Biochemist: The target is a transcriptional regulator from Streptomycetaceae.

Target sequence: MEARLKYLTNSPAGYQAMERAGISVTPRTLFAWLAGDRDPNKANRSRIDAAYRDIRRRNIAKSLKKRLANNGRGTRVEVHPLDQGRVPNQNQRALNVRRINIRPGQWGHLVDAWARGDIAEMDAIWEGIAEDAIGSDWGAYVMVAGVGFGA

Starting minibinder: MTLDEFRELVTIYRKQGLTAEQAGMKVVAENRDKLTPQQAAVYMIALFYDTLMDEYNEENGEGNQ

All structures and binding changes here are computed predictions, unconfirmed by measurement.

The first step changes the binder's glutamate 21 to aspartate and glutamate 62 to tyrosine. Glu21 touches target Ala145 and hydrogen-bonds to Gly146's backbone, while Glu62 grazes target Tyr7 and Arg56. Which is predicted to bind more tightly, variant or start?

Structural biologist: Neither; they look equivalent. The shorter Asp21 loses the hydrogen bond, while Tyr62 settles against Tyr7 and Arg56. Loss and gain may cancel. The start remains the current lead.

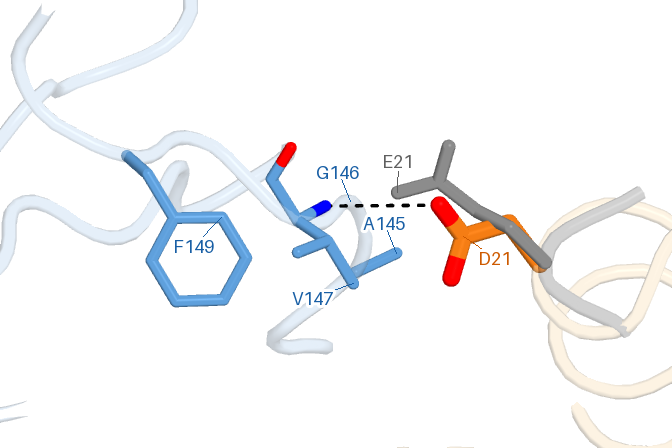
Glutamate 21 to aspartate near target Ala145 and Gly146, with old side chains gray, new ones orange and target residues blue. Only one of the repeated predictions is pictured each time, with dashes for its possible hydrogen bonds; the description keeps to bonds found in a majority of the models.

Biochemist: Next, glutamate 21 to aspartate comes with methionine 44 to isoleucine. Met44 rests on target Val144. Is this a predicted improvement or regression?

Structural biologist: Neither; it performs on par, and the lead stays. Ile44 keeps the Val144 contact, while Asp21 finds no stable partner, suggesting Glu21's hydrogen bond is dispensable here.

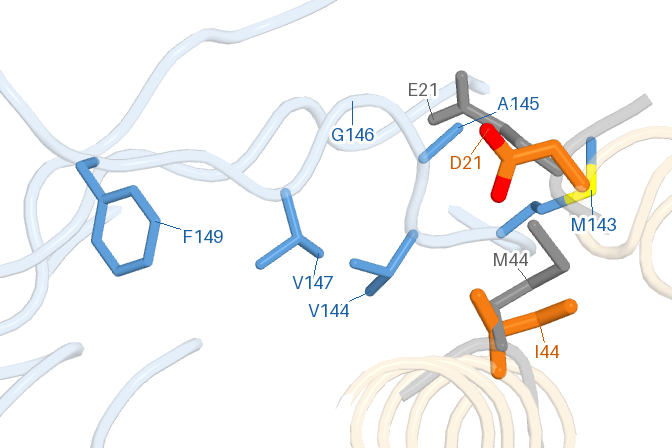
Methionine 44 to isoleucine and glutamate 21 to aspartate, beside target Val144 and Gly146.

Biochemist: Take alanine 41 to valine, against target Trp126, with methionine 44 to leucine, against Val144. How is this variant expected to bind?

Structural biologist: About as the current lead does, so neither mutation is kept. Val41 adds target Val144 and Val147, Leu44 moves to Gly146, and binder Glu21 loses its contacts. This patch seems to tolerate modest hydrophobic swaps.

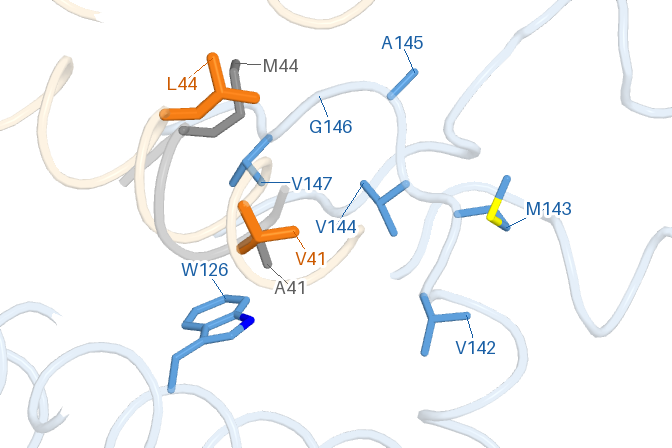
Alanine 41 to valine and methionine 44 to leucine, near target Trp126, Val144 and Gly146.

Biochemist: Now phenylalanine 48 to tyrosine and tyrosine 49 to phenylalanine. Phe48 touches target Leu68 and Val147; Tyr49 sits among Leu68, Trp107, Leu110, Val111 and Trp114. Is predicted binding preserved?

Structural biologist: Preserved and greatly improved, making this the current lead. The binder repositions: Tyr48 meets target Leu68, Trp107 and Phe149, and binder Ala20 and Glu21 also engage Phe149. Phe49 keeps the same pocket, probably sparing the cost of burying a hydroxyl, though neither mutation can be credited alone.

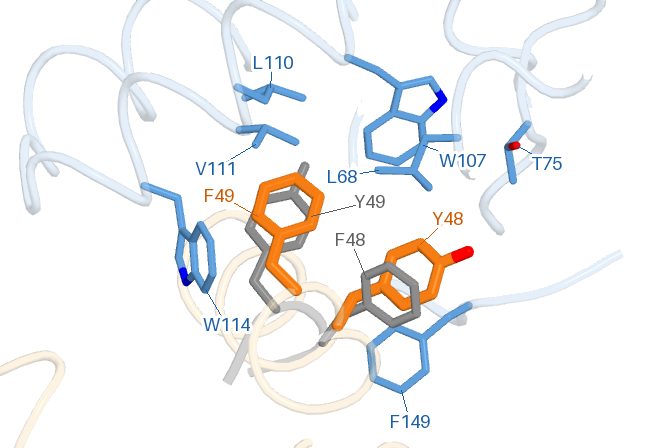
Phenylalanine 48 to tyrosine and tyrosine 49 to phenylalanine, among target Leu68, Trp107, Trp114 and Phe149.

Biochemist: Then phenylalanine 49 to aspartate, in that pocket, with tyrosine 56 to leucine. Tyr56 lies against target Ile60 and Ser63. Which do the predictions favor, variant or lead?

Structural biologist: The lead, by far. The variant cannot be placed reliably. Burying a charge among hydrophobic side chains is the likely problem, although Leu56 may contribute.

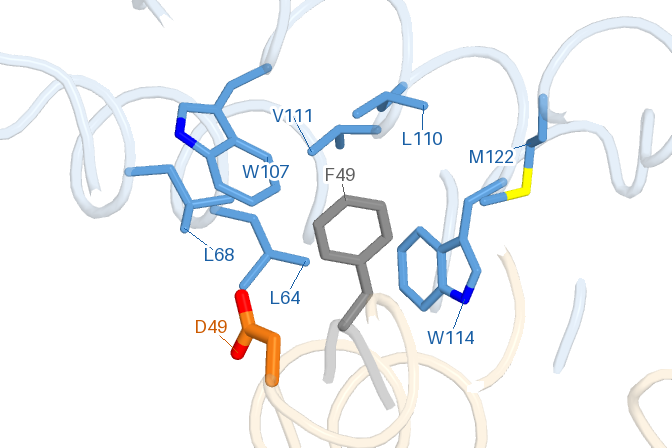
Phenylalanine 49 to aspartate, overlaid on the earlier pose among target Leu68, Trp107 and Trp114.

Biochemist: What about tyrosine 43 to methionine with tyrosine 56 to aspartate? Tyr43 only brushes target Ile119, while Tyr56 covers Ile60 and Ser63. A computed gain or loss?

Structural biologist: A loss, so the lead stands. Met43 stays peripheral. Asp56 keeps Ile60 and forms a salt bridge with target Arg56, but binder Ala20 and Glu21 leave target Phe149. An exposed ion pair may not replace an aromatic ring's packing.

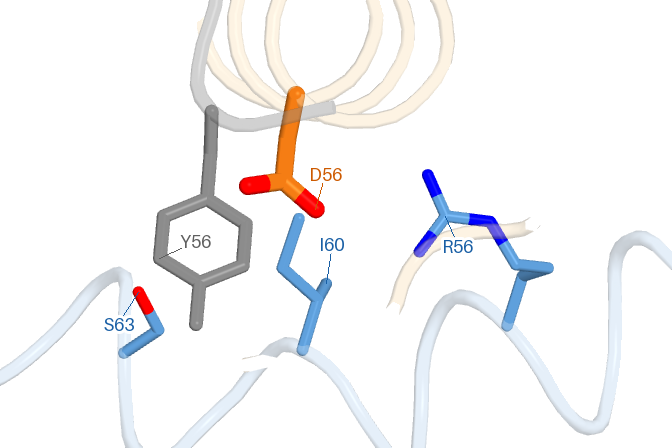
Tyrosine 56 to aspartate, beside target Arg56, Ile60 and Ser63.

Biochemist: Consider phenylalanine 49 to tyrosine in the pocket, plus tyrosine 56 to asparagine over target Ile60 and Ser63. How does the modelled binding compare?

Structural biologist: It is much weaker, and the lead holds. Tyr49 touches the same residues, Asn56 retains only Ile60, and the binder shifts, recovering some starting contacts. That fits an unfavorable buried hydroxyl, but the smaller residue 56 could also be responsible.

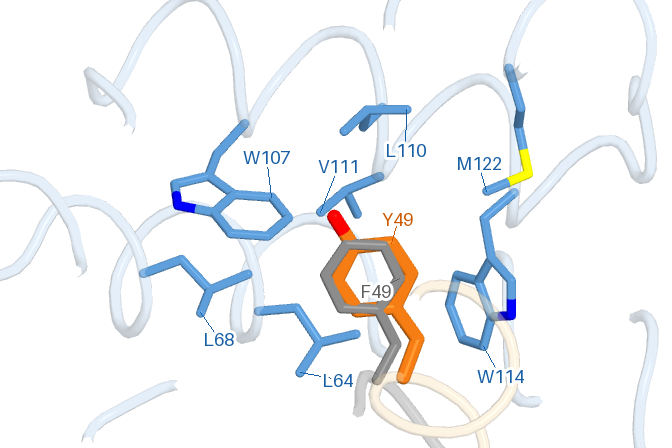
Phenylalanine 49 to tyrosine, among target Leu68, Trp107, Val111 and Trp114.

Biochemist: Next come isoleucine 45 to aspartate and glutamate 55 to leucine. Ile45 contacts target Met122 and Trp126; Glu55 forms a salt bridge with target Arg67. Does binding survive in the prediction?

Structural biologist: No, it falls sharply, with no dependable placement, and both are dropped. Putting charge on a hydrophobic surface and removing an ion pair could each hurt.

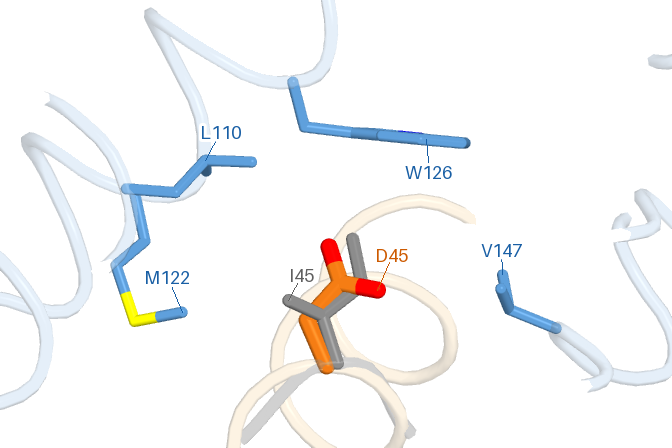
Isoleucine 45 to aspartate, overlaid on the earlier pose near target Met122 and Trp126.

Biochemist: Now valine 28 to tryptophan and phenylalanine 49 to tryptophan. Val28 skims target Ala145, and Phe49 occupies the pocket. Is variant or lead expected to bind more tightly?

Structural biologist: The lead, by a wide margin. Trp28 reaches target Leu82 and Val142, and Trp49 adds Leu64 and Phe149, but the binder moves and its Ala20 loses Phe149. The extra bulk may disturb the fit.

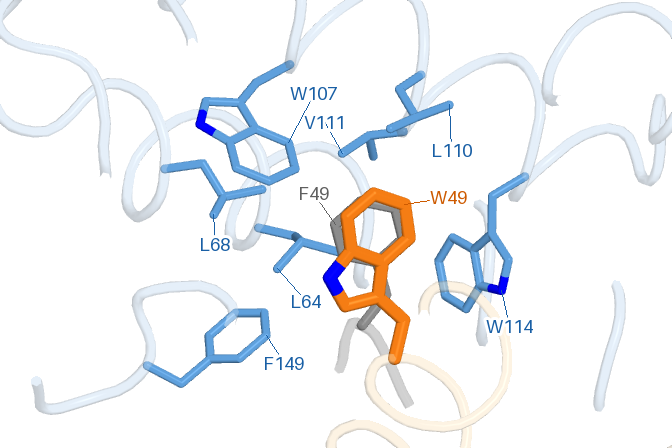
Phenylalanine 49 to tryptophan, among target Leu64, Trp107, Trp114 and Phe149.

Biochemist: This step is glutamate 62 to leucine alone. Glu62, in the binder's tail, lightly touches target Tyr52 and Arg56. A predicted improvement or regression?

Structural biologist: An improvement, and it becomes the current lead. Leu62 nestles against target Tyr7 and Arg56, plausibly using the ring and arginine's hydrocarbon stem as a nonpolar surface. Binder Phe49 also gains target Leu64 and Met122.

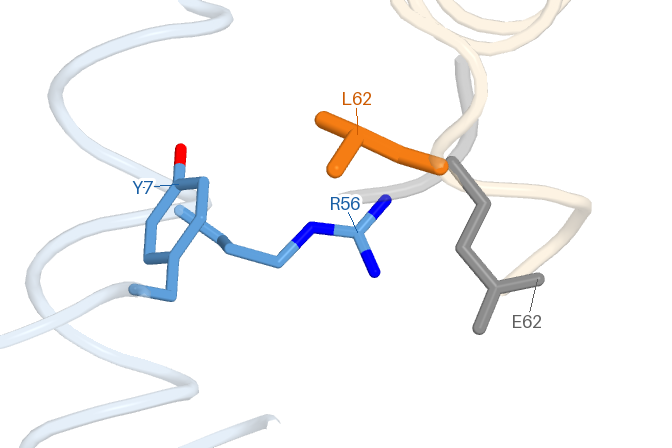
Glutamate 62 to leucine near target Tyr7 and Arg56, with the old binder overlaid on the new pose.

Biochemist: Take valine 42 to tyrosine with phenylalanine 49 to valine. Val42 meets target Met122, Asp123 and Trp126, and Phe49 fills the pocket. What happens to computed binding?

Structural biologist: It weakens greatly, leaving no trustworthy arrangement, so the lead stays. Tyr42 may crowd its site, while Val49 probably leaves a cavity.

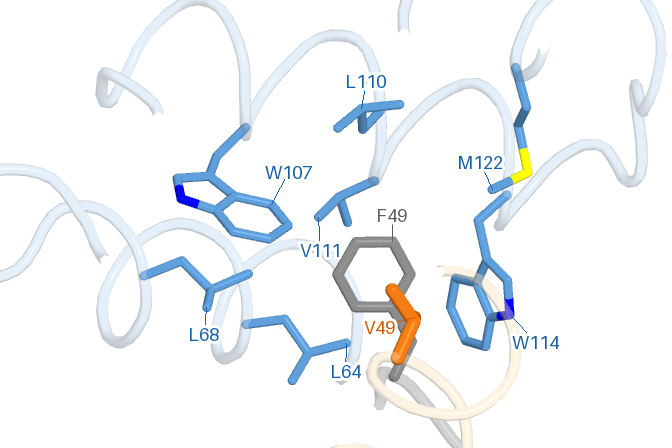
Phenylalanine 49 to valine, among target Leu68, Trp107 and Trp114.

Biochemist: And phenylalanine 49 to leucine in the pocket, with tyrosine 56 to phenylalanine against target Ile60 and Ser63? Is predicted binding maintained?

Structural biologist: No, it is reduced, and neither is kept. Leu49 reaches only target Val111 and Trp114, suggesting an underfilled pocket. Phe56 keeps both neighbors, though its missing hydroxyl could matter.

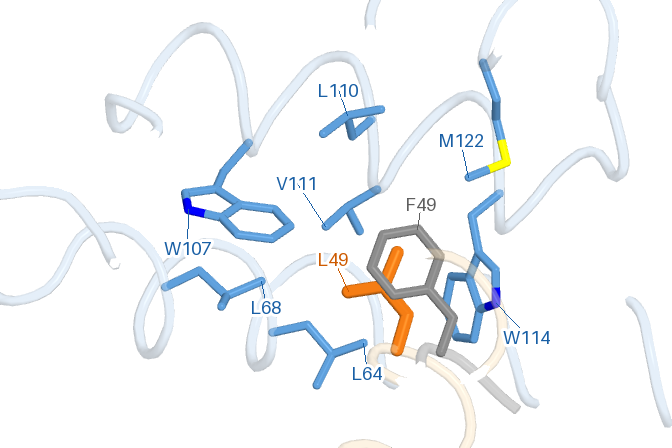
Phenylalanine 49 to leucine, with target Leu68, Trp107, Val111 and Trp114.

Biochemist: Next, glutamate 21 to lysine accompanies tyrosine 56 to phenylalanine. Glu21 touches target Phe149 and sits near the similarly charged Glu78; Tyr56 still covers Ile60 and Ser63. Which binds more tightly in the model?

Structural biologist: The current lead does. Lys21 forms a salt bridge with Glu78 and keeps Phe149, while Phe56 retains its contacts, so these don't explain the decline. Both Phe56 variants fare worse, hinting that the hydroxyl helps without isolating it.

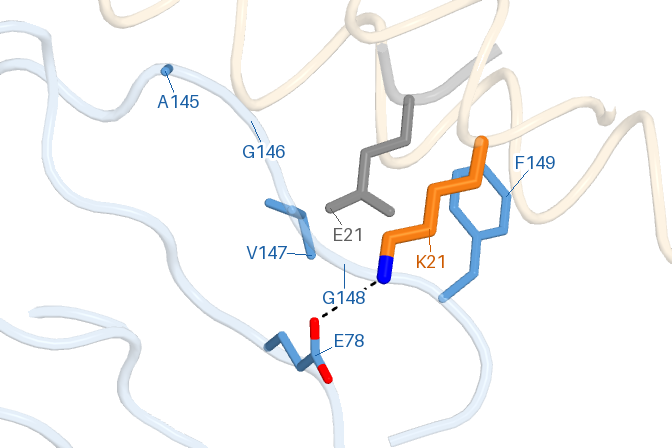
Glutamate 21 to lysine, near target Glu78 and Phe149.

Biochemist: At those positions, with the same original neighbors, take glutamate 21 to isoleucine and tyrosine 56 to glutamate. Is binding predicted to advance or regress?

Structural biologist: It regresses badly, leaving the lead unchanged. Ile21 makes no lasting contact. Glu56 touches target Ile60 and hydrogen-bonds to Ser63, but binder Phe49, Leu52 and Leu62 lose contacts. Removing the ring may loosen this end of the helix.

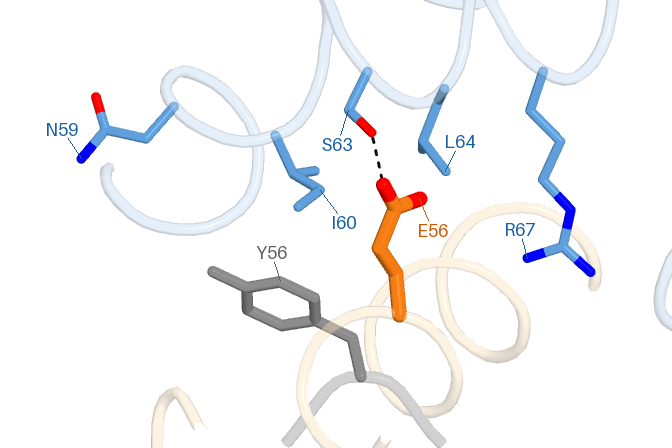
Tyrosine 56 to glutamate, beside target Ile60 and Ser63.

Biochemist: Now phenylalanine 49 to tryptophan by itself, in the pocket bounded by target Leu64, Trp107, Trp114 and Met122. How is it expected to bind?

Structural biologist: Far more weakly than the lead, which stays. Trp49 keeps most neighbors but loses Met122. The binder shifts, separating its Ile45 from Met122 and its Glu21 from target Phe149. This isolates the mutation, and the larger ring is probably too bulky.

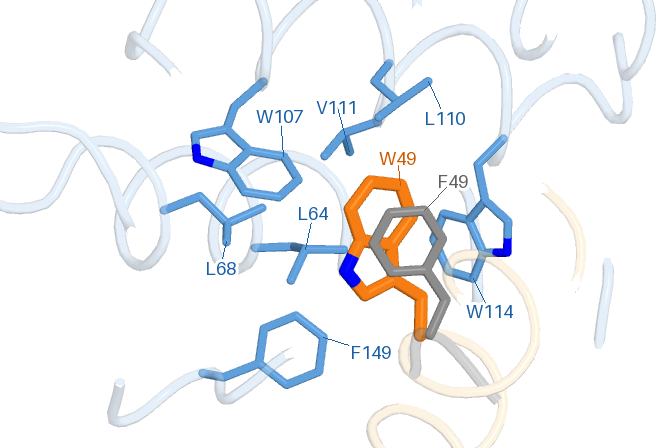
Phenylalanine 49 to tryptophan, among target Leu64, Leu68, Trp107 and Trp114.

Biochemist: Then aspartate 50 to glutamate with leucine 62 to glutamate. Asp50 hydrogen-bonds to target Trp114; Leu62 rests against target Tyr7 and Arg56. Does modelled binding hold up?

Structural biologist: No, it drops, so both are discarded. Glu50 touches Trp114 without the hydrogen bond, and Glu62 only grazes Arg56. That agrees with leucine's earlier benefit, though Glu50 may add to the loss.

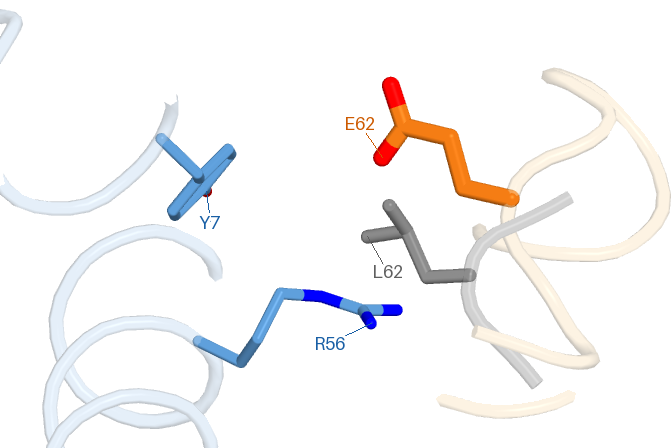
Leucine 62 to glutamate, near target Tyr7 and Arg56.

Biochemist: Consider tyrosine 43 to phenylalanine and glycine 63 to proline. Tyr43 just reaches target Ile119, and Gly63 brushes target Arg56. Is variant or lead predicted to bind more tightly?

Structural biologist: The variant, which becomes the current lead. Phe43 remains marginal, while Pro63's backbone hydrogen-bonds to Arg56. Proline may stiffen the tail in a useful shape, but the two mutations aren't separated.

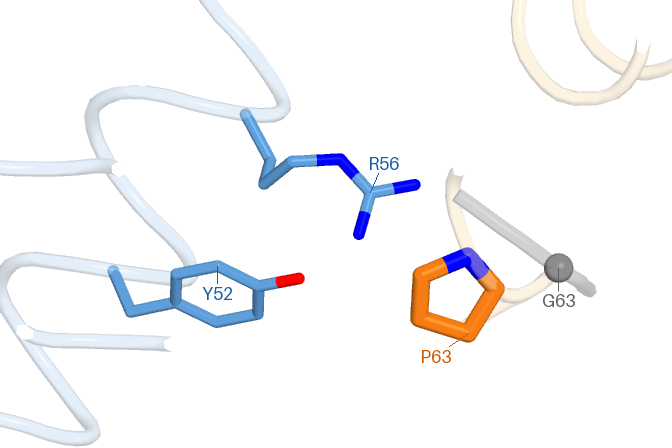
Glycine 63 to proline, near target Tyr52 and Arg56.

Biochemist: What of leucine 3 to arginine with glutamate 55 to proline? Leu3 contacts target Ile119, and Glu55 pairs with target Arg67. A computed improvement or regression?

Structural biologist: A large regression. Arg3 keeps Ile119 but approaches the positive target Arg57. Pro55 loses the salt bridge and probably distorts the helix. The binder shifts, and its Ala20 leaves target Phe149.

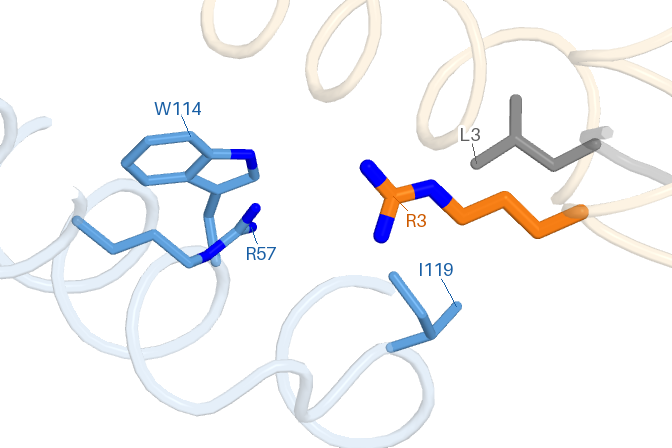
Leucine 3 to arginine, near target Arg57, Trp114 and Ile119.

Biochemist: Which design comes out best, and what does this target want?

Structural biologist: The best carries Phe43, Tyr48, Phe49, Leu62 and Pro63, and is predicted to bind far better than the start, with a confidently modelled interface.

Final sequence: MTLDEFRELVTIYRKQGLTAEQAGMKVVAENRDKLTPQQAAVFMIALYFDTLMDEYNEENGLPNQ

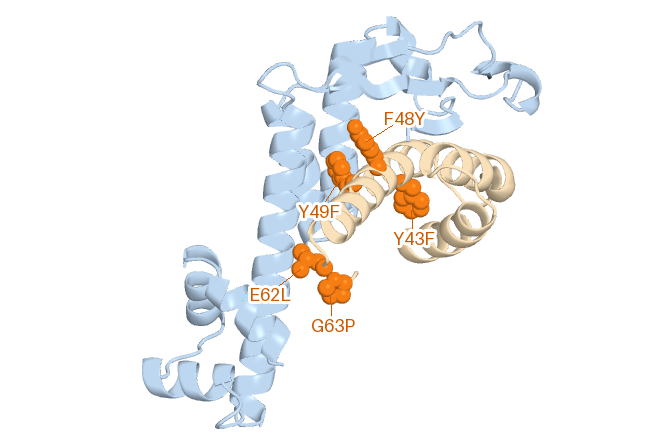
The final complex, with the target pale blue, the binder pale orange and side chains differing from the start as orange spheres.

Structural biologist: The predictions favor a largely hydrophobic face on the binder's third helix. At its center, Phe49 fills the pocket around target Leu68, Trp107 and Trp114; variants with smaller, larger or more polar residues there fare worse. Tyr48 reaches target Phe149, Val42 and Ile45 cover Met122 and Trp126, and Tyr56 lies over Ile60 and Ser63.

At the edges, the favored design keeps binder Asp50 bonded to target Trp114 and Glu55 paired with Arg67, while the tail's Leu62 and Pro63 engage target Arg56. Binder positions 41 and 44 appear tolerant of modest hydrophobic swaps.

Mostly from paired mutations, the predictions argue against charge at binder positions 45 and 49, replacing Tyr56, proline within the helix, and positive charge near target Arg57. Extra contacts or a new salt bridge appear to offer little unless the hydrophobic fit is preserved.